Researcher: The target is an RNA polymerase sigma-70 region 4 domain-containing protein, possibly just one domain of it, and the binder is a nanobody.

Target: MDGKRKINEIKWLLNKRLYTRSRAETGNPELIIDNIDIERAIKDADLTTEERETLRVHYDIVGGDSVKGGPLASQFETSRIVGLSQQTVSYRLKSAHRKIADVYFREEVGV

Starting nanobody: DVQLVESGGGLVQPGGSLRLSCAASESFIRYFAMAWYRQGPGEQRELVAVISKGGETVYADSVKGRFTISRDNAKNMVYLLMSNLRPEDTAVYYCNRRRRDPWGQGTQVTVSS

Predicted structure:
């Protein structure tokens, strides 16, 4: 998988995380497993405090890329909440996505 | 697209064991959770077991304690070890990336009464 496809997969997983976490609380085994890998990657990524907060606001508060108006509208709303330029938010999200992808796509030894 | 080839099915007596294998055409499947499903006669396809990319597992209640899902990422393989088989385990068994890939042909498991 090339780097662009890896980033898109991470974005897909992050956007779906709110939905799958909510349904995983109802005991669905497939949804429980989906969250384990992405939550581990977020935990193990070397995100700065600023990156973690921007990621949280974007995906957990604003609702990720599936909001009305798509990814640009979502990033604009995120920038309003965190009090930063949209360019700064875009850079922080890009950096966070890359760091998460680096952890997520590491080869698992012995599995 | 990933192609998935299931094998290892057969005719077995109740209480017997079988080991199913799932071969993937692409090595990137090691980055994804994988699952086994089954479909009995006239039934809908149902989840049997799921394994995360890191090896954590979850099972349907009907197979807990009898079935073991495992993976070998170096070989791009997923396995289902089935023990203490019962007639109600009779089905075509399929592997998939959590319903994301085209379904393979499956492998028939028949547990004779």
């Amino acid at each position: 998988m090339d780097g662009k496809r890896k980033i898109n997969e991470i974005k897909w997983l992050l956007n779906k995380r709110l939905y799958t976490r909510s349904r995983a609380e109802t005991g669905n085994p497939e949804l429980i497993i989906d969250n384990i890998d992405i939550e581990r990657a977020i935990k193990d990524a070397d995100l700065t405090t600023e990156e973690r907060e921007t990621l949280r606001v974007h995906y957990d508060i604003v609702g990720g890329d599936s909001v009305k108006g798509g990814p640009l509208a979502s990033q604009f709303e995120t920038s309003r909440i965190v009090g930063l330029s949209q360019q700064t938010v875009s850079y922080r999200l890009k950096s966070a996505h890359r760091k998460i992808a680096d952890v997520y796509f590491r080869e698992e030894v012995g599995v | 697209d990933v192609q998935l080839v299931e094998s290892g099915g057969g005719l077995v007596q109740p209480g017997g064991s079988l080991r199913l294998s799932c071969a993937a055409s692409e090595s990137f499947i090691r980055y994804f959770a994988m699952a086994w499903y089954r479909q009995g006669p006239g039934e809908q396809r149902e989840l049997v077991a799921v394994i995360s990319k890191g090896g954590e597992t979850v099972y349907a209640d009907s197979v807990k304690g009898r079935f073991t899902i495992s993976r070998d990422n170096a070989k791009n393989m997923v396995y289902l070890l089935m023990s203490n088989l019962r007639p109600e385990d009779t089905a075509v068994y399929y592997c998939n990336r959590r319903r994301r890939d085209p379904w393979g042909q499956g492998t028939q498991v028949t547990v004779s009464s």

Where is the site?

Modeller: It takes in helical target residues around Glu9, from Pro29 to Arg40 and from Val103 to Phe105, plus loop residues such as Glu107 and Glu108. Nanobody numbering is sequential. Every structure and change in binding here is computed, with no measurement to confirm it. Each variant edits the template, the best nanobody so far. Initially that is the starting sequence, whose placement on the target is uncertain.

Researcher: Should I worry about aspartate in place of Ser52 and leucine in place of Gly54, in CDR2?

Modeller: Yes, binding is predicted to worsen. Neither version docks reliably, so contacts cannot say why. The template stays.

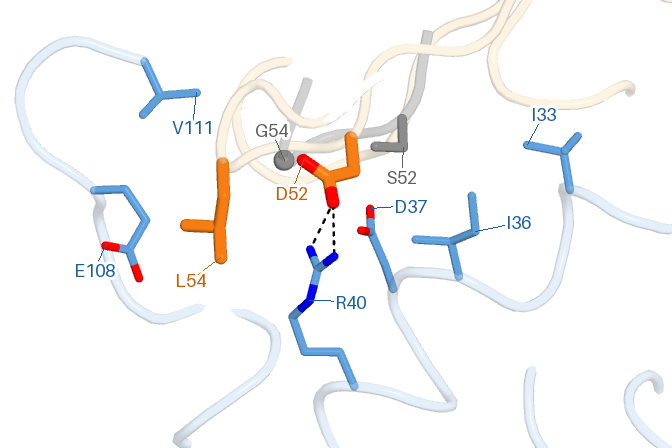
Aspartate at 52 and leucine at 54 with target Ile33, Asp37 and Arg40; close-ups show old side chains gray, new ones orange and target residues blue. Dashes in these pictures mark polar contacts in a single prediction; the text goes by what most predictions agree on, which may be fewer bonds.

Researcher: What do arginine in place of Ala33, in CDR1, and methionine in place of Val58, in CDR2, do to binding?

Modeller: They strengthen predicted binding greatly, and become part of the template. A definite pose emerges, with Arg33 forming salt bridges to target Glu30 and Asp34, and Met58 resting against target Pro29, Ile32 and Ile33. Positive charge meets acids and a flexible nonpolar chain meets a hydrophobic patch, so either edit could contribute.

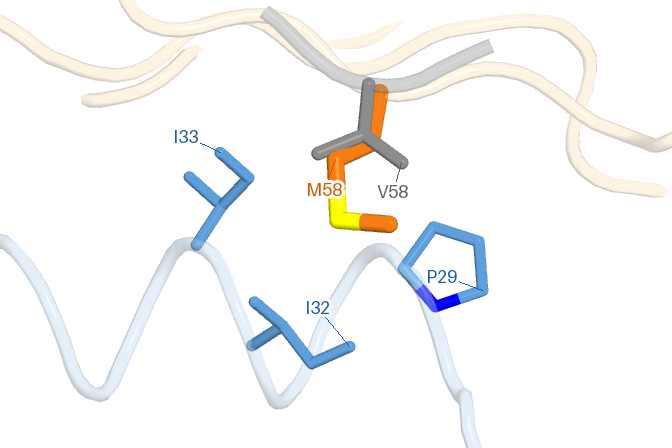
Methionine at 58 with target Pro29, Ile32 and Ile33.

Researcher: What's the effect of methionine in place of Phe32, tryptophan in place of Tyr59 and glutamate in place of Arg97, in CDR3?

Modeller: Positive, by prediction, and all carry forward. Met32 keeps target Phe105 but gives up Met1 and Glu9, while position 59 still only grazes target Pro29. Glu97 turns a salt bridge with target Glu9 into a close approach of like charges, hardly an explanation for the gain. A new backbone hydrogen bond from binder Arg30 to target Glu108 may help compensate.

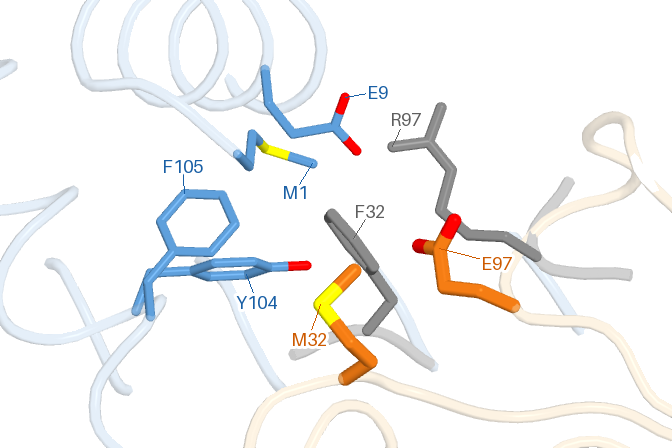
Methionine at 32 and glutamate at 97 with target Met1, Glu9 and Phe105.

Researcher: Could leucine in place of Tyr31, in CDR1, and histidine in place of Gly54 weaken the interaction?

Modeller: Yes, they likely weaken it, so neither is kept. Leu31 retains tyrosine's contacts with target Phe105 and Glu107, and His54 hydrogen-bonds to target Arg40, which glycine only brushed. However, backbone hydrogen bonds from binder Arg30 to target Glu108 and binder Lys53 to target Asp37 disappear, perhaps because the loops shift.

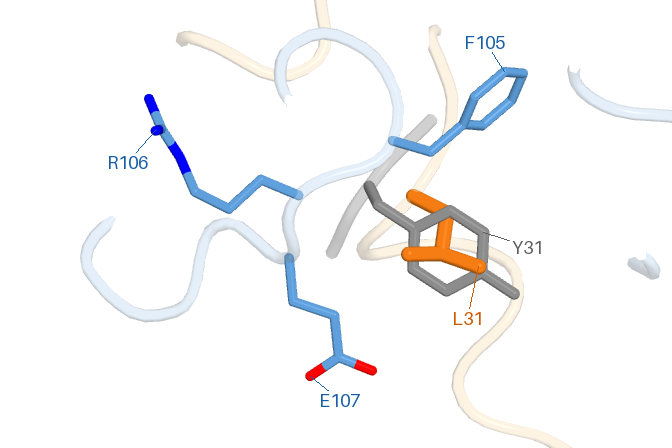
Leucine at 31 with target Phe105, Arg106 and Glu107.

Researcher: Might alanine in place of Arg33 and arginine in place of Glu97 wreck binding?

Modeller: Yes, predicted binding falls sharply, with no dependable pose, and the template stands. Arg97 should suit target Glu9 better than glutamate does, so I suspect Ala33, which cannot bridge to target Glu30 and Asp34.

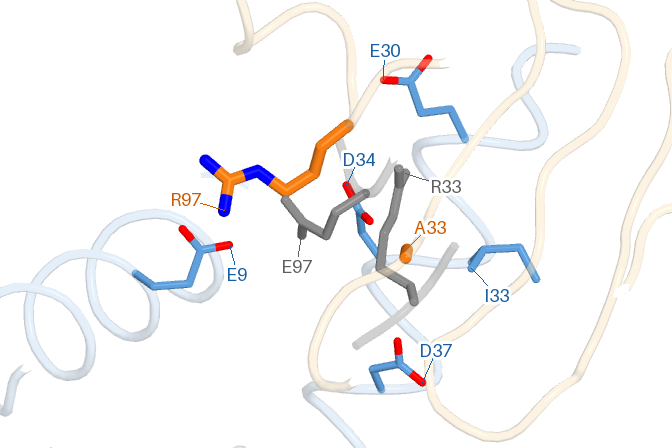
Alanine at 33 and arginine at 97 with target Glu9, Glu30 and Asp34.

Researcher: What happens with leucine in place of Arg98 and aspartate in place of Arg100, in CDR3?

Modeller: Modelled binding weakens greatly, and both are dropped. Arg98 bridges target Glu9 and Asp34 and lies against Trp12, whereas leucine touches only target Met1. Position 100 trades its salt bridge with target Glu9 for one with Arg5. Binder Arg99 takes over Arg98's partners, but the loop probably gives up too much positive charge for this acidic surface.

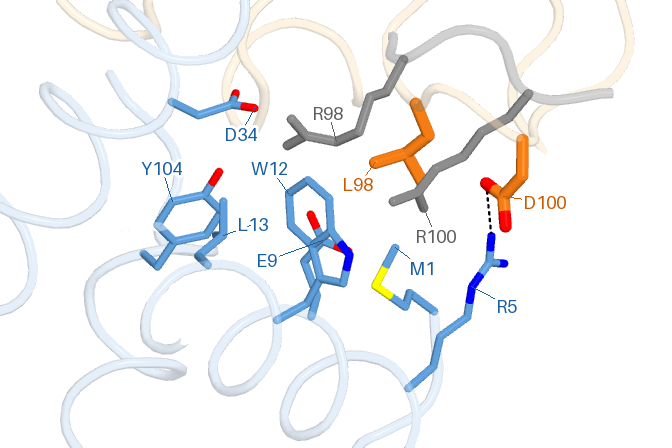
Leucine at 98 and aspartate at 100 with target Arg5, Glu9, Trp12 and Asp34.

Researcher: What's the verdict on alanine in place of Lys53, threonine in place of Glu56 and leucine in place of Arg99?

Modeller: Strongly negative in the prediction, which finds no trustworthy placement, so the template stays. Lys53 ordinarily lies against target Asp37, Tyr104 and Glu108 and hydrogen-bonds to the backbone of Tyr104 and Arg106. Glu56 pairs with target Arg40, and Arg99 with target Glu30. All those charges go together, so no single edit can be blamed.

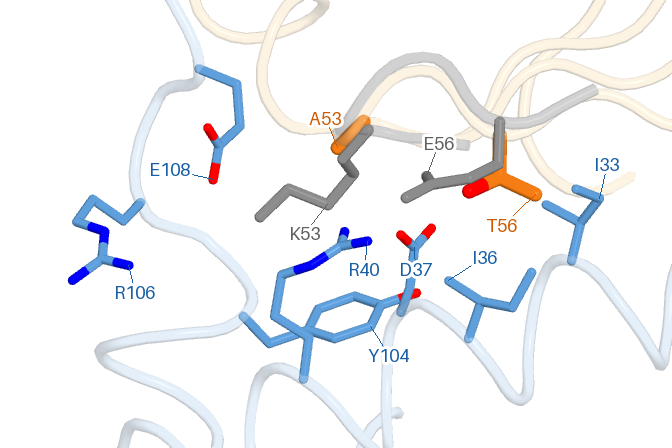
Alanine at 53 and threonine at 56, laid onto the template's pose, with target Asp37, Arg40, Tyr104 and Glu108.

Researcher: Could aspartate in place of Gly55, in CDR2, and proline in place of Arg98 hurt binding?

Modeller: Yes, a large loss is predicted, with no convincing pose, and neither is retained. Gly55 only skims target Val111, though replacing it could strain the loop. Proline restricts the backbone and cannot make Arg98's salt bridges to target Glu9 and Asp34, a plausible cause.

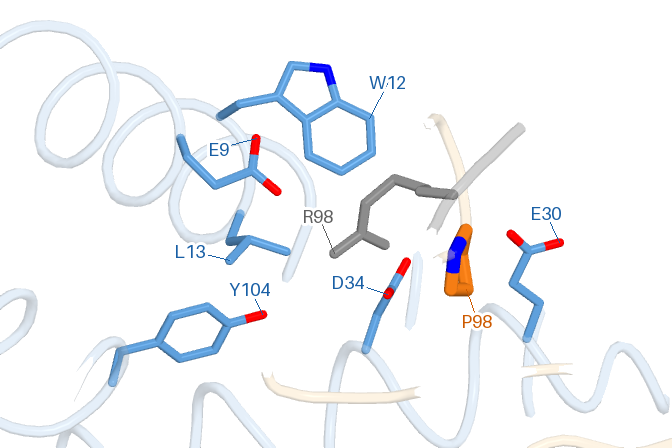
Proline at 98 with target Glu9, Trp12 and Asp34.

Researcher: Should serine in place of Tyr31, isoleucine in place of Lys53 and threonine in place of Arg99 concern me?

Modeller: Yes, binding is expected to worsen, leaving the template unchanged. Ser31 loses target Phe105 and Glu107, and Thr99 loses target Glu30. Ile53 still touches target Asp37 and Tyr104 but lacks the amine that hydrogen-bonds to the target backbone. The shorter side chains seem unable to reach as many partners.

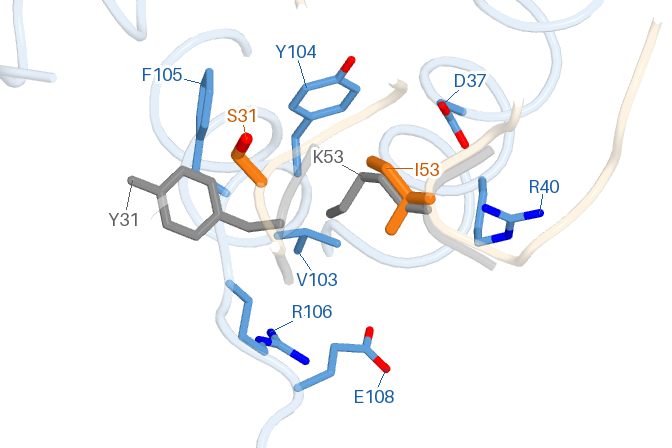
Isoleucine at 53 and serine at 31 with target Asp37, Tyr104, Phe105 and Glu108.

Researcher: What do glycine in place of Arg33 and leucine in place of Met58 do?

Modeller: They weaken predicted binding severely and leave the pose unresolved, so both are discarded. Leucine might fit target Pro29, Ile32 and Ile33 differently, but it remains hydrophobic. Glycine removes the salt bridges to target Glu30 and Asp34 altogether, making it the likelier cause.

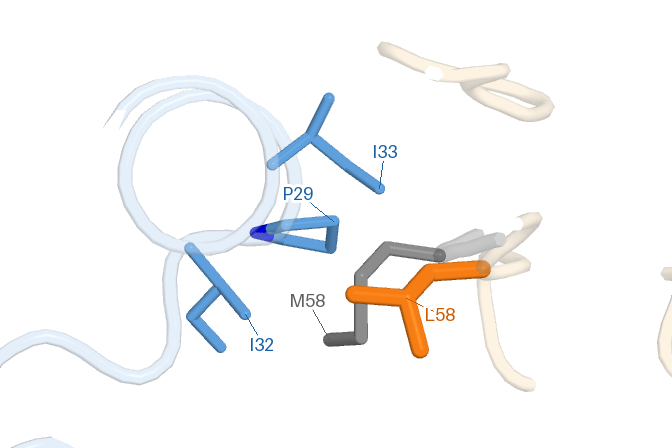
Leucine at 58 with target Pro29, Ile32 and Ile33.

Researcher: What about serine in place of Arg30, in CDR1, and arginine in place of Glu97?

Modeller: Positive, as modelled, and this is the new template. Ser30 gives up the salt bridge to target Glu107 but keeps the backbone hydrogen bond to Glu108. Arg97 restores attraction to target Glu9, and binder Arg98 gains a hydrogen bond to target Tyr104. Relieving the repulsion probably helps, although it isn't isolated here.

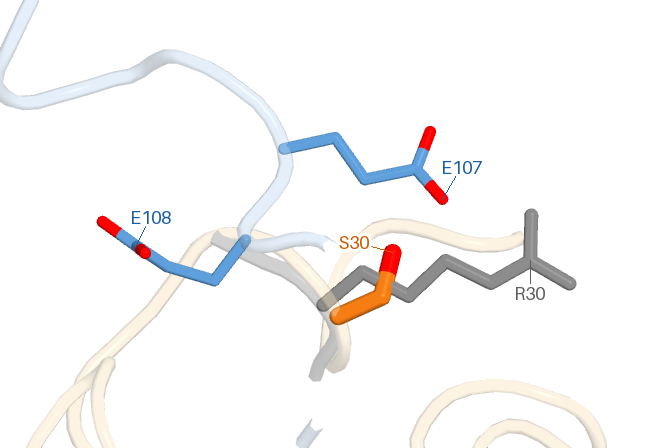
Serine at 30 with target Glu107 and Glu108.

Researcher: Could tyrosine in place of Trp59 and proline in place of Asp101, in CDR3, weaken the interaction?

Modeller: Unlikely; predicted binding stays similar, and the template is kept. Either ring at 59 hardly reaches target Pro29, and neither residue at 101 makes lasting target contact, so little seems to be at stake.

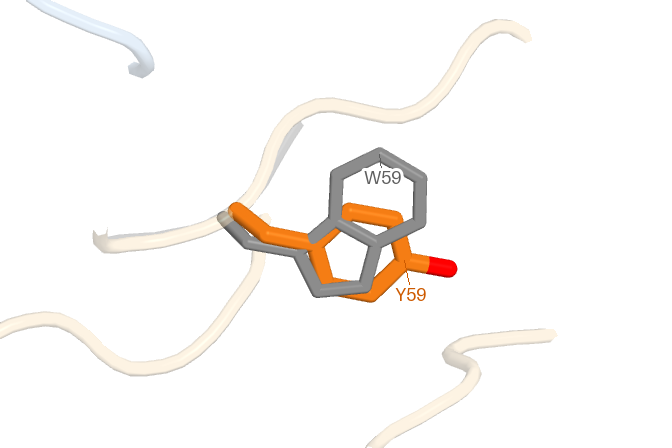
Tyrosine at 59, with no target residue close enough to draw.

Researcher: Should I worry about tyrosine in place of Ser30 and tyrosine in place of Glu56?

Modeller: Yes, binding is predicted to worsen, so they aren't adopted. Tyr30 loses the backbone hydrogen bond to target Glu108. Tyr56 still leans on target Ile36 and avoids glutamate's repulsion with Asp37, but forfeits the salt bridge to Arg40. Those lost polar links may outweigh the relief.

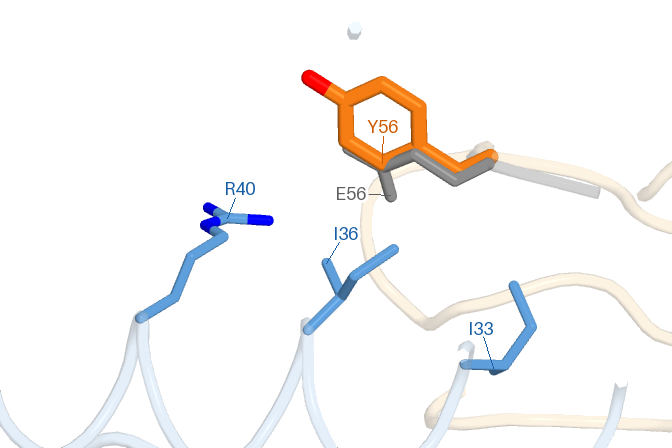
Tyrosine at 56 with target Ile33, Ile36 and Arg40.

Researcher: What do glutamate in place of Tyr31 and leucine in place of Lys53 do to binding?

Modeller: They weaken it in the model, and the template holds. Glu31 gains a salt bridge to target Lys6 but brings negative charge close to Glu107, where tyrosine nestled. Leu53 keeps target Asp37 and Tyr104 yet loses lysine's salt bridge to Glu108 and its bonds to the target backbone. Binder Arg97 also releases target Glu9. As with isoleucine, nonpolar bulk seems to do only part of lysine's job.

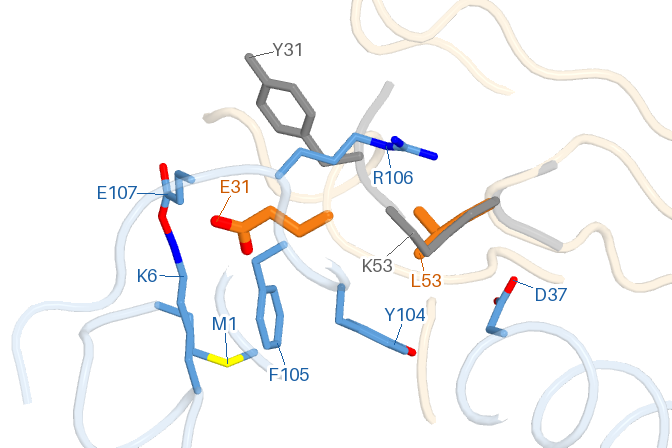
Leucine at 53 and glutamate at 31 with target Lys6, Asp37, Tyr104 and Glu107.

Researcher: What's the effect of phenylalanine in place of Met32, tyrosine in place of Trp59 and threonine in place of Arg100?

Modeller: Negative, by prediction, so none carries forward. Phe32 keeps target Phe105 and adds Met1, position 59 remains marginal, and neither residue at 100 holds the target steadily. These contacts don't explain the decline, though binder Arg98 does lose its hydrogen bond to target Tyr104.

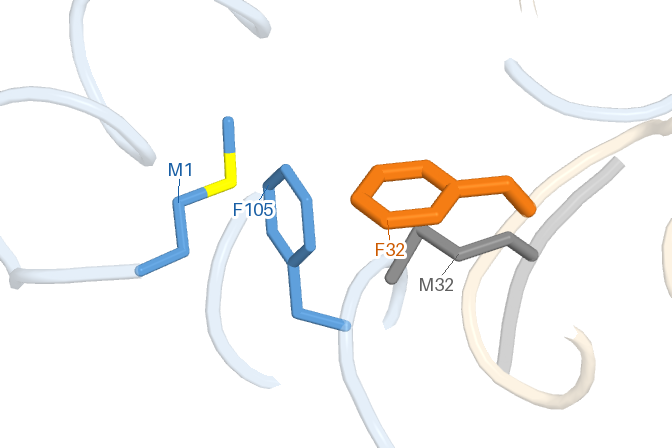
Phenylalanine at 32 with target Met1 and Phe105.

Researcher: Could leucine in place of Arg33 and tyrosine in place of Arg97 weaken binding?

Modeller: Yes, the predicted loss is large, with no reliable docking, and the template remains. Neither can replace the salt bridges, from 33 to target Glu30 and Asp34 or from 97 to target Glu9. An earlier template managed without Arg97, which points toward position 33.

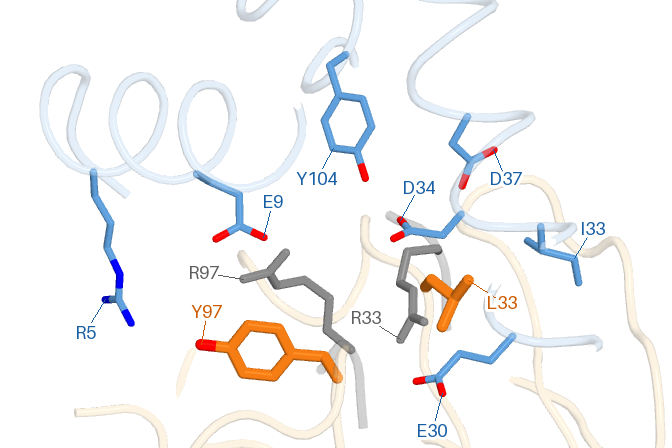
Leucine at 33 and tyrosine at 97 with target Glu9, Glu30 and Asp34.

Researcher: Might tyrosine in place of Ser52 and tyrosine in place of Glu56 wreck binding?

Modeller: Yes, modelled binding drops steeply and the placement becomes uncertain, so both are set aside. Glu56's salt bridge to target Arg40 goes, but the earlier Tyr56 variant still docked. Ser52 sits against target Ile33, so I infer that a large ring there crowds the helix.

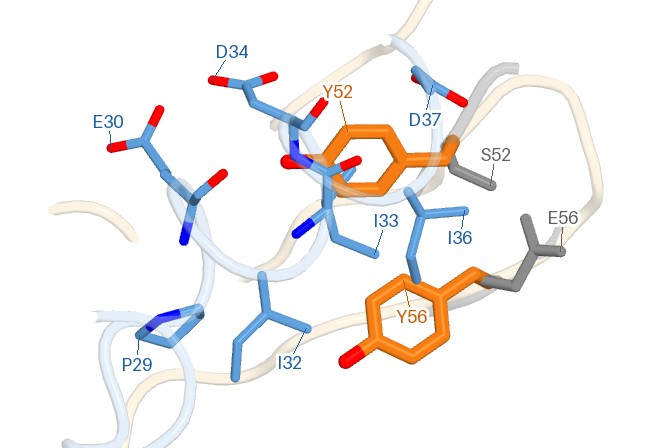
Tyrosines at 52 and 56, laid onto the template's pose, with target Ile33, Ile36 and Asp37.

Researcher: What do leucine in place of Arg33 and tyrosine in place of Arg98 do?

Modeller: They greatly weaken predicted binding, leaving no credible pose, and aren't kept. Between them, these arginines bridge target Glu9, Glu30 and Asp34, which neutral side chains presumably leave without adequate partners.

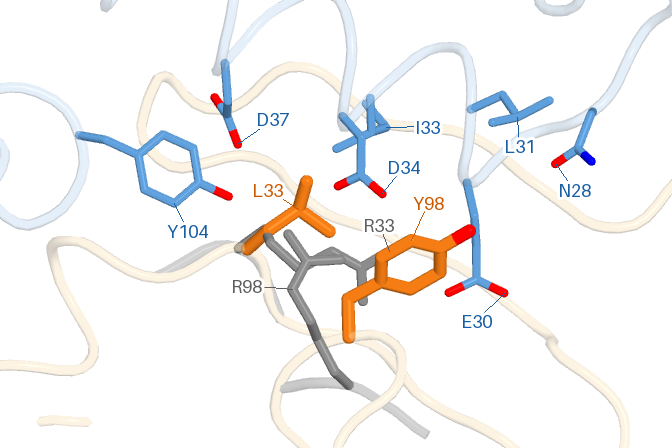
Tyrosine at 98 and leucine at 33, laid onto the template's pose, with target Glu30, Asp34 and Tyr104.

Researcher: Which design is best overall?

Modeller: The template that differs from the start by Ser30, Met32, Arg33, Met58 and Trp59, with Arg97 restored. It has a well-defined modelled interface and far better predicted binding than the start.

Final nanobody: DVQLVESGGGLVQPGGSLRLSCAASESFISYMRMAWYRQGPGEQRELVAVISKGGETMWADSVKGRFTISRDNAKNMVYLLMSNLRPEDTAVYYCNRRRRDPWGQGTQVTVSS

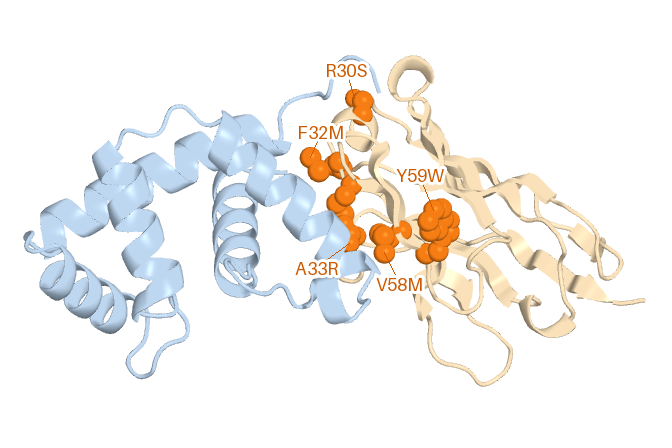
The final complex, with the target pale blue, the binder pale orange and side chains differing from the start as orange spheres.

Researcher: So what does this target want from a binder?

Modeller: The predictions favor long, positive side chains facing its acids: Arg33 for target Glu30 and Asp34, Arg98 for Glu9 and Asp34, Arg97 for Glu9, Arg99 for Glu30, and Lys53 for Glu108 and the nearby backbone. Binder Glu56 supplies the opposite charge for target Arg40.

They also favor nonpolar cover for the target's Pro29, Ile32 and Ile33 patch, from Met58 with help from Val50 and framework Leu47. Binder Met32 meets target Phe105, Tyr31 lies against target Arg106 and Glu107, and position 30 bonds through its backbone to target Glu108. Positions 59 and 101 appear more forgiving.

Because edits come in groups, individual roles remain inferences. The predictions argue most against removing arginine at 33 or 98, and also against stripping the charge from 53 or 56 or adding bulk at 52 or 54.